# Substitutions in a nanobody against a Chloroflexota DUF1952 domain-containing protein

The surface covered by this nanobody took in a strand near the target's N-terminus, a largely hydrophobic stretch of strand and loop mid-chain, and the region leading into the glycine-rich tail. The target was a DUF1952 domain-containing protein from Chloroflexota, possibly just one domain of it. All structures and outcomes described here were computed, not measured.

Target sequence: MFERIVRGIPLWLFREYIEQIGAEGKDDGWLHGEGWRARLTQIEDFEIGSLRVGQVRLEFEGEADSVAGAMAALEPKLMRGGG

Starting nanobody: QVQLQESGGGLVQAGGSLRLSCATSTHTLNTYIFAWFRQAPGKEREFVAVLIPRLGKTDYANSVKNRFTISRDNAKNTVYLQMNSLKPEDTAVYYCAAEHIITSTNSDNRFSNWGQGTQVTVSS

The two are predicted to dock like this:
């Protein structure tokens, strides 16, 4: 398992990105891909000045090569700006 | 780890202007949150301004609102702080800070990347 905190991407969009790389939601609260699964959790906001920025915890589990591949496919989507 | 280098500080008369630059080693400013902090002698470091390029959002400390503007130039990979109507109370070392939008830990109001600072001195 590895974990990342991602700021500024809402949970619904983050879920869409994970589905685009091959995942499907199941009753266990995970998004399941081939050889891996991911869980998204809305956590406490990042705060600076009077701004609040949403944070989502991403958890990956699975076979090491499968997880690495999924993260490599996911990262470009997370790096795209909203502007 | 992104590298940050401030420049543009100096001595200026009250009422004057300065523009600080924060040169960054990243080619993608949108993957970071940037802020300026300042620290005067004998005081704690304080927040000045924040820029969240991905969201197009900025904010300022009340003490600098309407006088300071944080901005960026994507082509130069640089973040700026334009300081107008300067007061002696603005005298401080100014620090550029950055935090990636993807991190391994939750960092509550903390930045993990800092420049070395540039001195701004406002004479009366």
């Amino acid at each position: 398992m590895f974990e990342r905190i991602v700021r500024g991407i809402p949970l619904w969009l983050f879920r869409e990105y994970i589905e685009q790389i091959g995942a499907e939601g199941k009753d266990d609260g995970w998004l399941h891909g081939e050889g891996w699964r991911a869980r998204l959790t809305q956590i406490e906001d990042f705060e600076i000045g009077s701004l609040r920025v949403g944070q989502v915890r991403l958890e990956f589990e699975g076979e090491a090569d499968s997880v690495a591949g999924a993260m490599a496919a996911l990262e470009p989507k997370l790096m795209r700006g909203g502007g | 780890q992104v590298q940050l280098q401030e420049s543009g500080g100096g001595l200026v008369q009250a009422g004057g202007s300065l523009r600080l630059s924060c040169a960054t080693s990243t080619h993608t400013l949108n993957t970071y949150i940037f802020a300026w902090f300042r620290q005067a002698p004998g005081k704690e470091r304080e927040f000045v301004a924040v820029l969240i390029p991905r969201l197009g959002k900025t904010d300022y400390a009340n003490s600098v609102k309407n006088r300071f503007t944080i901005s960026r130039d994507n082509a130069k990979n640089t973040v700026y702080l334009q300081m107008n109507s300067l007061k002696p109370e603005d005298t401080a070392v100014y620090y550029c800070a950055a935090e990636h939008i993807i991190t391994s830990t939750n960092s509550d109001n903390r930045f993990s990347n800092w420049g070395q600072g540039t001195q701004v001195t406002v004479s009366s």

Numbering runs sequentially along each chain, without an antibody numbering scheme. In the starting model, the binder's CDR3 loop made backbone hydrogen bonds to target Ile5 and Arg7, while CDR1 touched target Met79. CDR2 and framework residue Phe47 covered the target from Ile48 to Leu51. Each candidate was built from the best design so far and compared with it.

## Ile52→Met and Thr103→Glu

The candidate carrying Ile52→Met in CDR2 and Thr103→Glu in CDR3 ranked worse and was dropped. Met52 touched target Val53, whereas isoleucine had rested on Leu51. Glu103 kept the backbone hydrogen bond to target Ile5 and added a salt bridge to Arg7. Exposed salt bridges often barely repay the cost of shedding water, so this one may have offered little, though either substitution could have caused the decline.

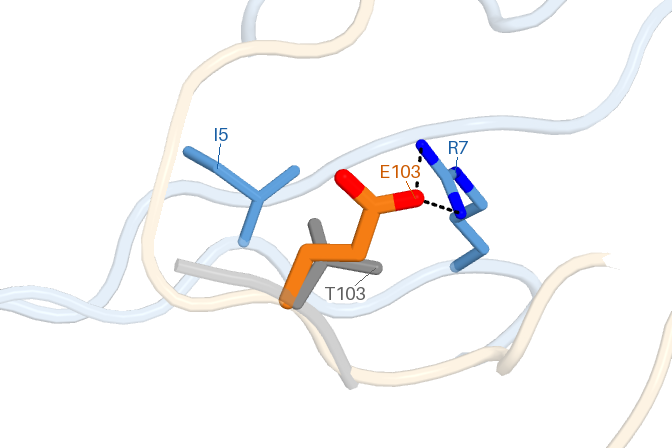
Thr103→Glu beside target Ile5 and Arg7, with the old side chain gray, the new one orange and the target's residues blue. Each close-up shows one of several predicted models, with close polar atoms joined by dashes; some don't hold up in repeat predictions, and the text doesn't count them.

## Thr58→Tyr

Thr58→Tyr in CDR2 left the ranking about the same and was not kept. Threonine had only grazed target Leu51, and the much larger tyrosine did likewise, apparently finding no surface to cover with its ring.

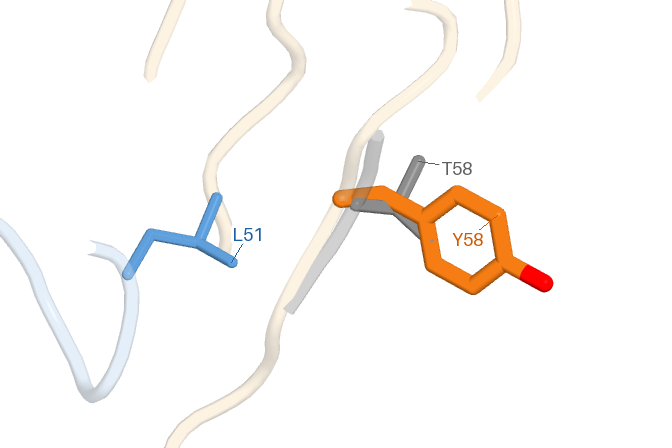
Thr58→Tyr near target Leu51.

## Ser107→Asn

With Ser107→Asn in CDR3, predicted binding was essentially unchanged, so serine stayed. Both small polar residues made only marginal contact with target Arg7. Elsewhere, binder Arg54 lost its hydrogen bond to the backbone of target Arg80, at no evident cost.

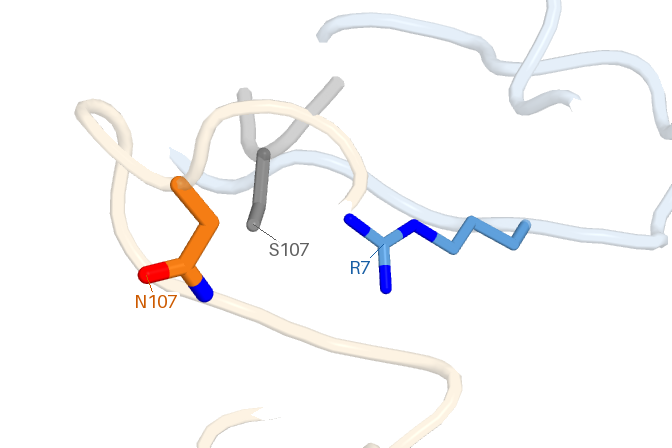
Ser107→Asn near target Arg7.

## Asp59→Asn

Asp59→Asn in CDR2 was predicted to bind worse and was discarded. Like aspartate, asparagine hydrogen-bonded to the side chain and backbone of target Ser50 and lay against Leu51, so the local contacts did not explain the result. A charged carboxylate may accept those bonds more strongly than a neutral amide. Contacts also shifted farther away, with binder Phe111 leaving target Phe46.

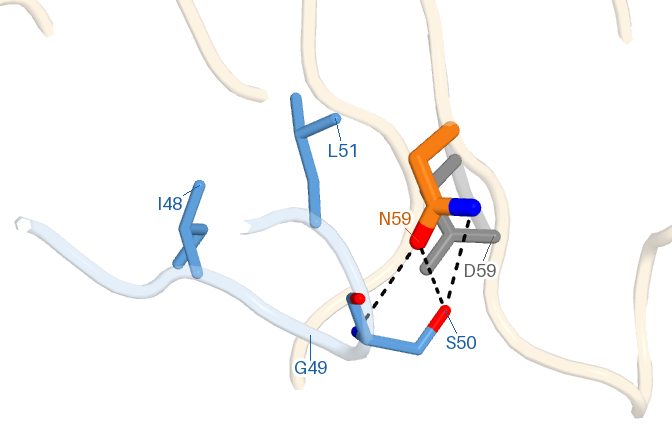
Asp59→Asn with target Ile48, Gly49, Ser50 and Leu51.

## Thr58→Val

The Thr58→Val candidate ranked about level with the best design so far and was set aside. Swapping a hydroxyl for a methyl group left the same faint contact with target Leu51. Together with the tyrosine result, this suggested that the side chain here contributed little.

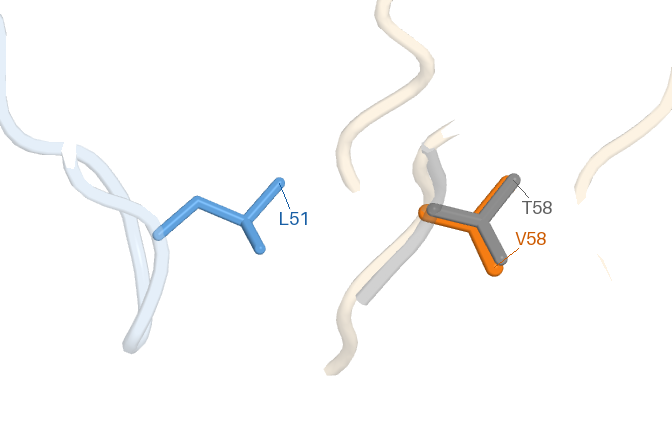
Thr58→Val near target Leu51.

## Arg54→Lys and Ile102→Thr

Combining Arg54→Lys in CDR2 with Ile102→Thr in CDR3 gave a worse ranking, and neither was retained. Lys54 preserved arginine's hydrogen bonds to the backbone of target Leu78 and Arg80, lost the one to Gly8, and made a backbone bond to Gly82. Ile102 had nestled among target Arg4, Val6, Leu78 and Met79, but the smaller, polar threonine reached only Val6. That lost packing was a plausible cause, although the pairing prevented a firm assignment.

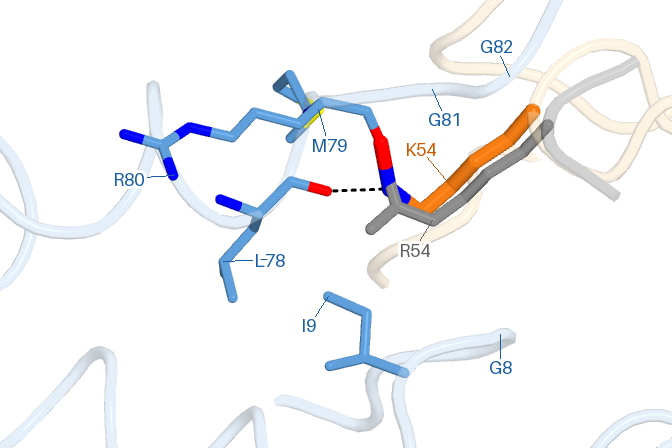
Arg54→Lys with target Gly8, Ile9 and the stretch from Leu78 to Gly82.

## Arg54→Phe and Ser104→Arg

Arg54→Phe in CDR2 together with Ser104→Arg in CDR3 was predicted to bind better, and this candidate became the best design so far. Phe54 gave up arginine's hydrogen bonds and lay against target Gly8, where the absence of a side chain can let a ring approach the backbone. Ser104 had scarcely reached target Glu3 and Arg4, while Arg104 packed against Arg4 despite their like charges. Binder His100 also gained a backbone hydrogen bond to target Arg7. New packing may have outweighed the lost bonds and the repulsion, but neither substitution was tested alone.

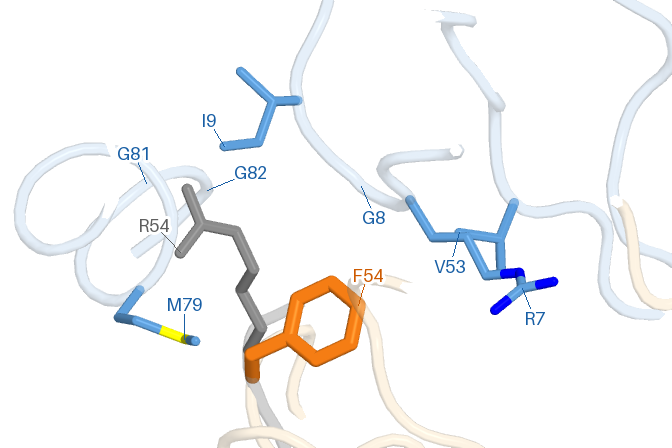
Arg54→Phe with target Arg7, Gly8, Ile9, Val53, Met79, Gly81 and Gly82.

## Ile101→Trp and Arg110→Ile

The CDR3 pair Ile101→Trp and Arg110→Ile ranked worse and was not carried forward. Trp101 held the backbone hydrogen bond to target Arg7 and spread over Leu78, Met79 and Gly82, while position 110 remained barely in reach of target Phe46. However, binder Phe54 lost contact with target Gly8, and binder Ile102 with target Met79. The bulky indole may have gained its contacts by displacing its neighbors.

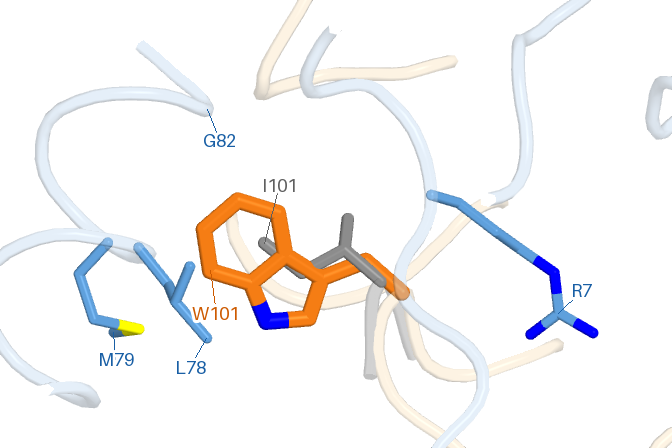
Ile101→Trp with target Arg7, Leu78, Met79 and Gly82.

## Glu99→Asp and Asn106→Leu

Little changed in the ranking with Glu99→Asp and Asn106→Leu, both in CDR3, so neither was adopted. The shorter Asp99 still formed the salt bridge to target Arg7. Leu106 settled against target Ile5, which asparagine had only skimmed, but the added hydrophobic contact brought the pair no net advantage.

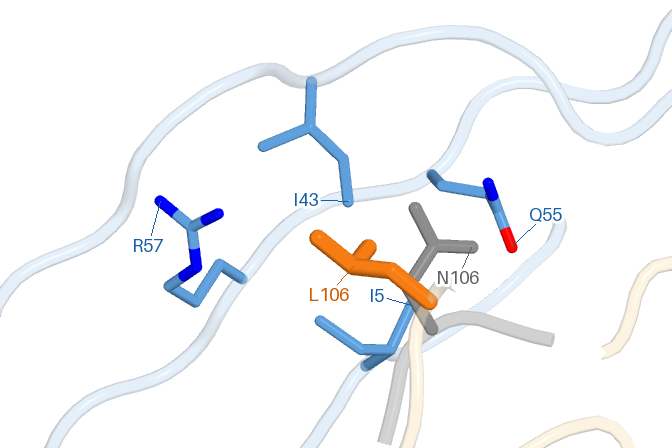
Asn106→Leu with target Ile5, Ile43, Gln55 and Arg57.

## Ile33→Ser and Asp59→Met

Ile33→Ser in CDR1 plus Asp59→Met in CDR2 ranked far worse and was rejected. The model could not place this candidate reliably, so its new contacts were unknown. Previously, Ile33 had packed against target Phe46 and Asp59 had hydrogen-bonded to target Ser50. Serine offers little hydrophobic surface and methionine cannot stand in for a carboxylate, so both interactions may have suffered.

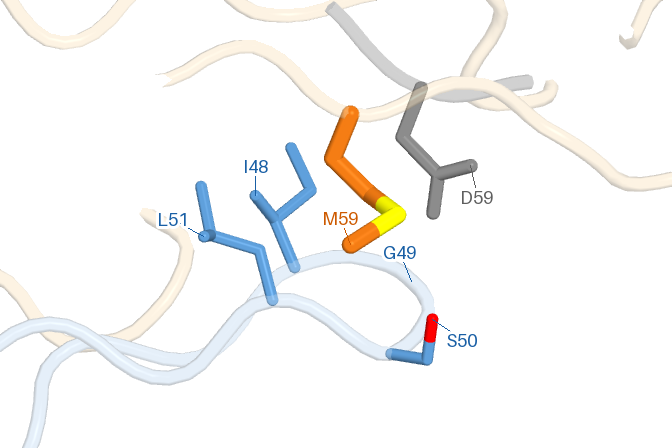
Asp59→Met with target Ile48, Gly49, Ser50 and Leu51.

## Thr103→Leu and Arg104→Thr

A candidate with Thr103→Leu and Arg104→Thr in CDR3 was predicted to bind about as well as the best design so far, which stayed in place. Leu103 kept the backbone bond to target Ile5 and added packing against Ile5 and Arg7. Thr104 largely withdrew from target Arg4, and binder Glu99 and His100 lost their salt bridge and hydrogen bond, respectively, to target Arg7. Gains and losses may have cancelled.

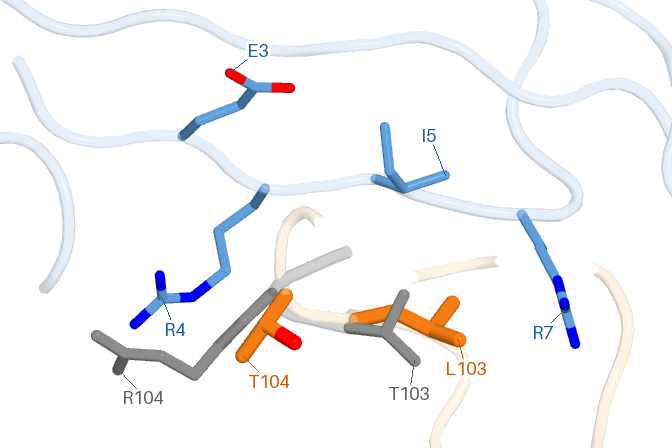
Thr103→Leu and Arg104→Thr with target Glu3, Arg4, Ile5 and Arg7.

## Asp59→Leu and Ile102→Phe

Predicted binding was far worse with Asp59→Leu in CDR2 and Ile102→Phe in CDR3, and both were dropped. No trustworthy arrangement of the complex emerged. A leucine side chain could not supply aspartate's hydrogen bonds to target Ser50, and phenylalanine may have been too large for isoleucine's place among target Val6, Leu78 and Met79. Either or both could have been responsible.

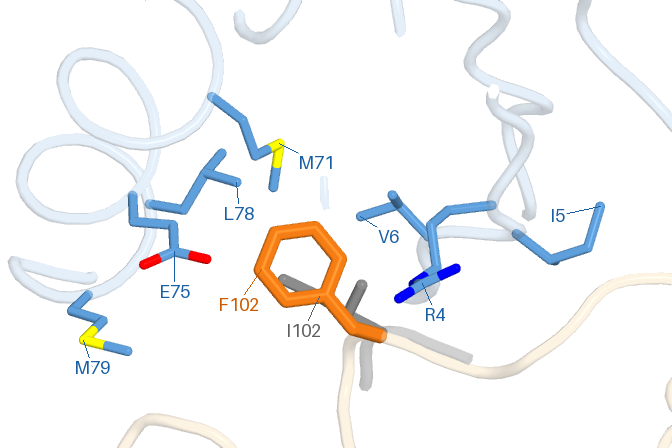
Ile102→Phe with target Arg4, Ile5, Val6, Met71, Glu75, Leu78 and Met79.

## Thr103→Val

On its own, Thr103→Val in CDR3 ranked better and was carried forward. Valine retained the backbone hydrogen bond to target Ile5 and added packing against Ile5 and Arg7. It shares threonine's branched shape, which suits an extended strand, but has a methyl group in place of the hydroxyl. That probably made a better match for the target's isoleucine and the hydrocarbon stem of its arginine.

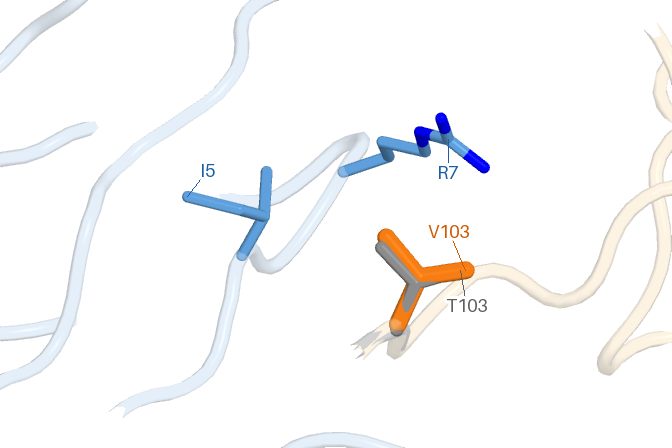
Thr103→Val with target Ile5 and Arg7.

## Thr31→Asn and Ser112→Ala

The candidate with Thr31→Asn in CDR1 and Ser112→Ala in CDR3 was predicted to bind better, becoming the best design so far. Asn31 kept threonine's contact with target Met79 and added a hydrogen bond to the backbone of Arg80. Nearby, binder Thr28 and Asn30 came to rest against target Gly81 and Arg80, respectively. Position 112 had no persistent target contact in either form. A closer fit of CDR1 to the tail was the likelier explanation, though an indirect effect of alanine remained possible.

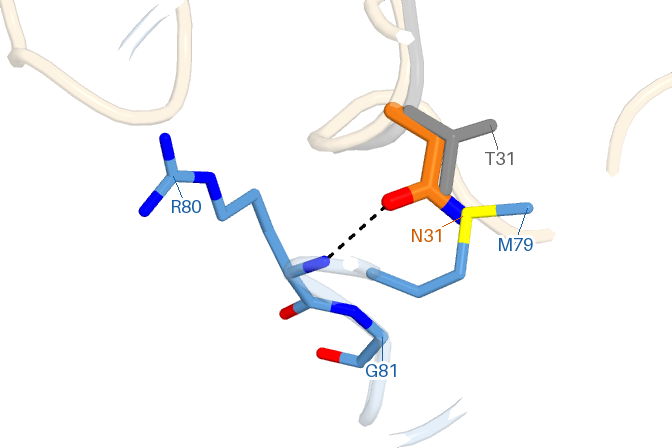
Thr31→Asn with target Met79, Arg80 and Gly81.

## Asn31→Thr and Phe54→Leu

Reverting Asn31→Thr in CDR1 while introducing Phe54→Leu in CDR2 ranked worse, so asparagine and phenylalanine stayed. Thr31 lacked the hydrogen bond to target Arg80, and binder Thr28 and Asn30 lost their contacts with the tail. Phe54 had by then touched target Gly8, Val53 and Arg80, whereas leucine met Arg80 and Gly81. The result was consistent with a role for Asn31, but the missing ring could also have mattered.

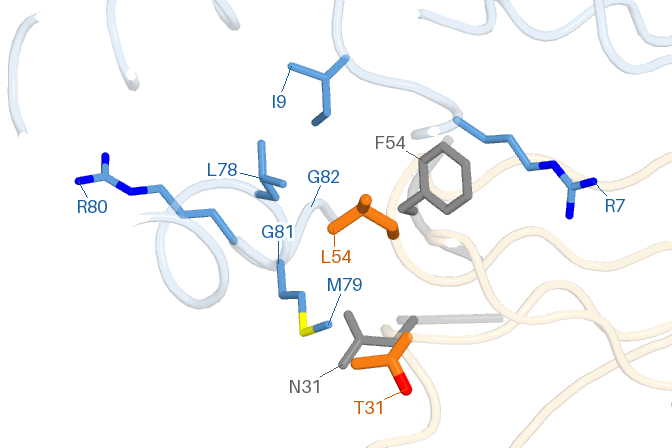
Phe54→Leu and Asn31→Thr with target Arg7, Ile9 and the stretch from Leu78 to Gly82.

## Leu55→Phe and Asn106→Ser

A far worse ranking followed Leu55→Phe in CDR2 and Asn106→Ser in CDR3, and the pair was discarded. Leu55 had just brushed target Val53, while Phe55 made a backbone hydrogen bond to target Gly82. Position 106 remained peripheral, near target Ile5. Meanwhile, binder Thr28 and Asn30 left the tail, and Asn31 lost its bond to target Arg80. The larger residue at 55 may have drawn the tail away from CDR1.

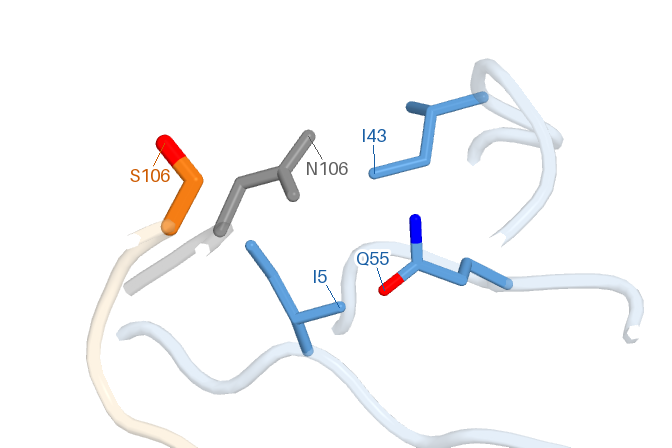
Asn106→Ser with target Ile5, Ile43 and Gln55.

## Asn30→Gln and Val103→Trp

With Asn30→Gln in CDR1 and Val103→Trp in CDR3, the nanobody was predicted to bind far worse, and neither was kept. Gln30 still touched target Arg80 and also reached Gly81. Trp103 lost valine's backbone bond to target Ile5 and its packing, making only glancing contact with Arg4 and Ile5. New hydrogen bonds from binder residues 107 and 108 suggested that CDR3 had rearranged, perhaps because the indole could not fit beside the target strand.

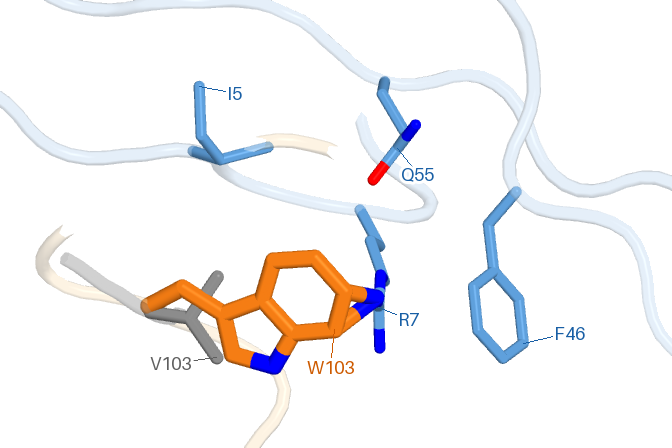
Val103→Trp with target Ile5, Arg7, Phe46 and Gln55.

## The final design

The best design overall carried Thr31→Asn, Arg54→Phe, Thr103→Val, Ser104→Arg and Ser112→Ala. It ranked far better than the starting nanobody, and its interface was predicted with confidence.

Final sequence: QVQLQESGGGLVQAGGSLRLSCATSTHTLNNYIFAWFRQAPGKEREFVAVLIPFLGKTDYANSVKNRFTISRDNAKNTVYLQMNSLKPEDTAVYYCAAEHIIVRTNSDNRFANWGQGTQVTVSS

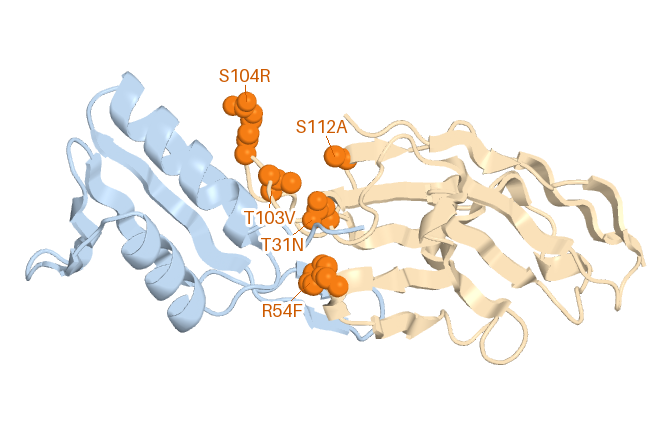
The final complex, with the target pale blue, the binder pale orange and the side chains that differ from the start as orange spheres.

## What this target wants from a binder

The predictions favored a CDR3 that paired its backbone with target Ile5 and Arg7 through binder positions 103 and 101. A compact hydrophobic residue suited 103, where valine gave the only improvement traced to a single substitution. The favored design also kept Ile102 among target Val6, Leu78 and Met79, and an acidic residue at 99 facing target Arg7.

Across the target's middle stretch, the predictions favored Asp59 for hydrogen bonding to Ser50, since even asparagine ranked worse. Binder Ile33, Phe47, Val50, Ile52 and Phe111 supplied hydrophobic cover for target Phe46, Ile48 and Leu51, although their individual contributions were untested. Toward the tail, the models preferred a backbone-bonding amide at 31 and an aromatic ring at 54. Those choices, like Arg104, were supported only by paired substitutions.

Substitutions at 58 and 107 made little predicted difference. The paired results argued for avoiding bulky aromatics at 55 and 101 to 103, small polar residues at 33 and 102, and hydrophobic replacements for Asp59.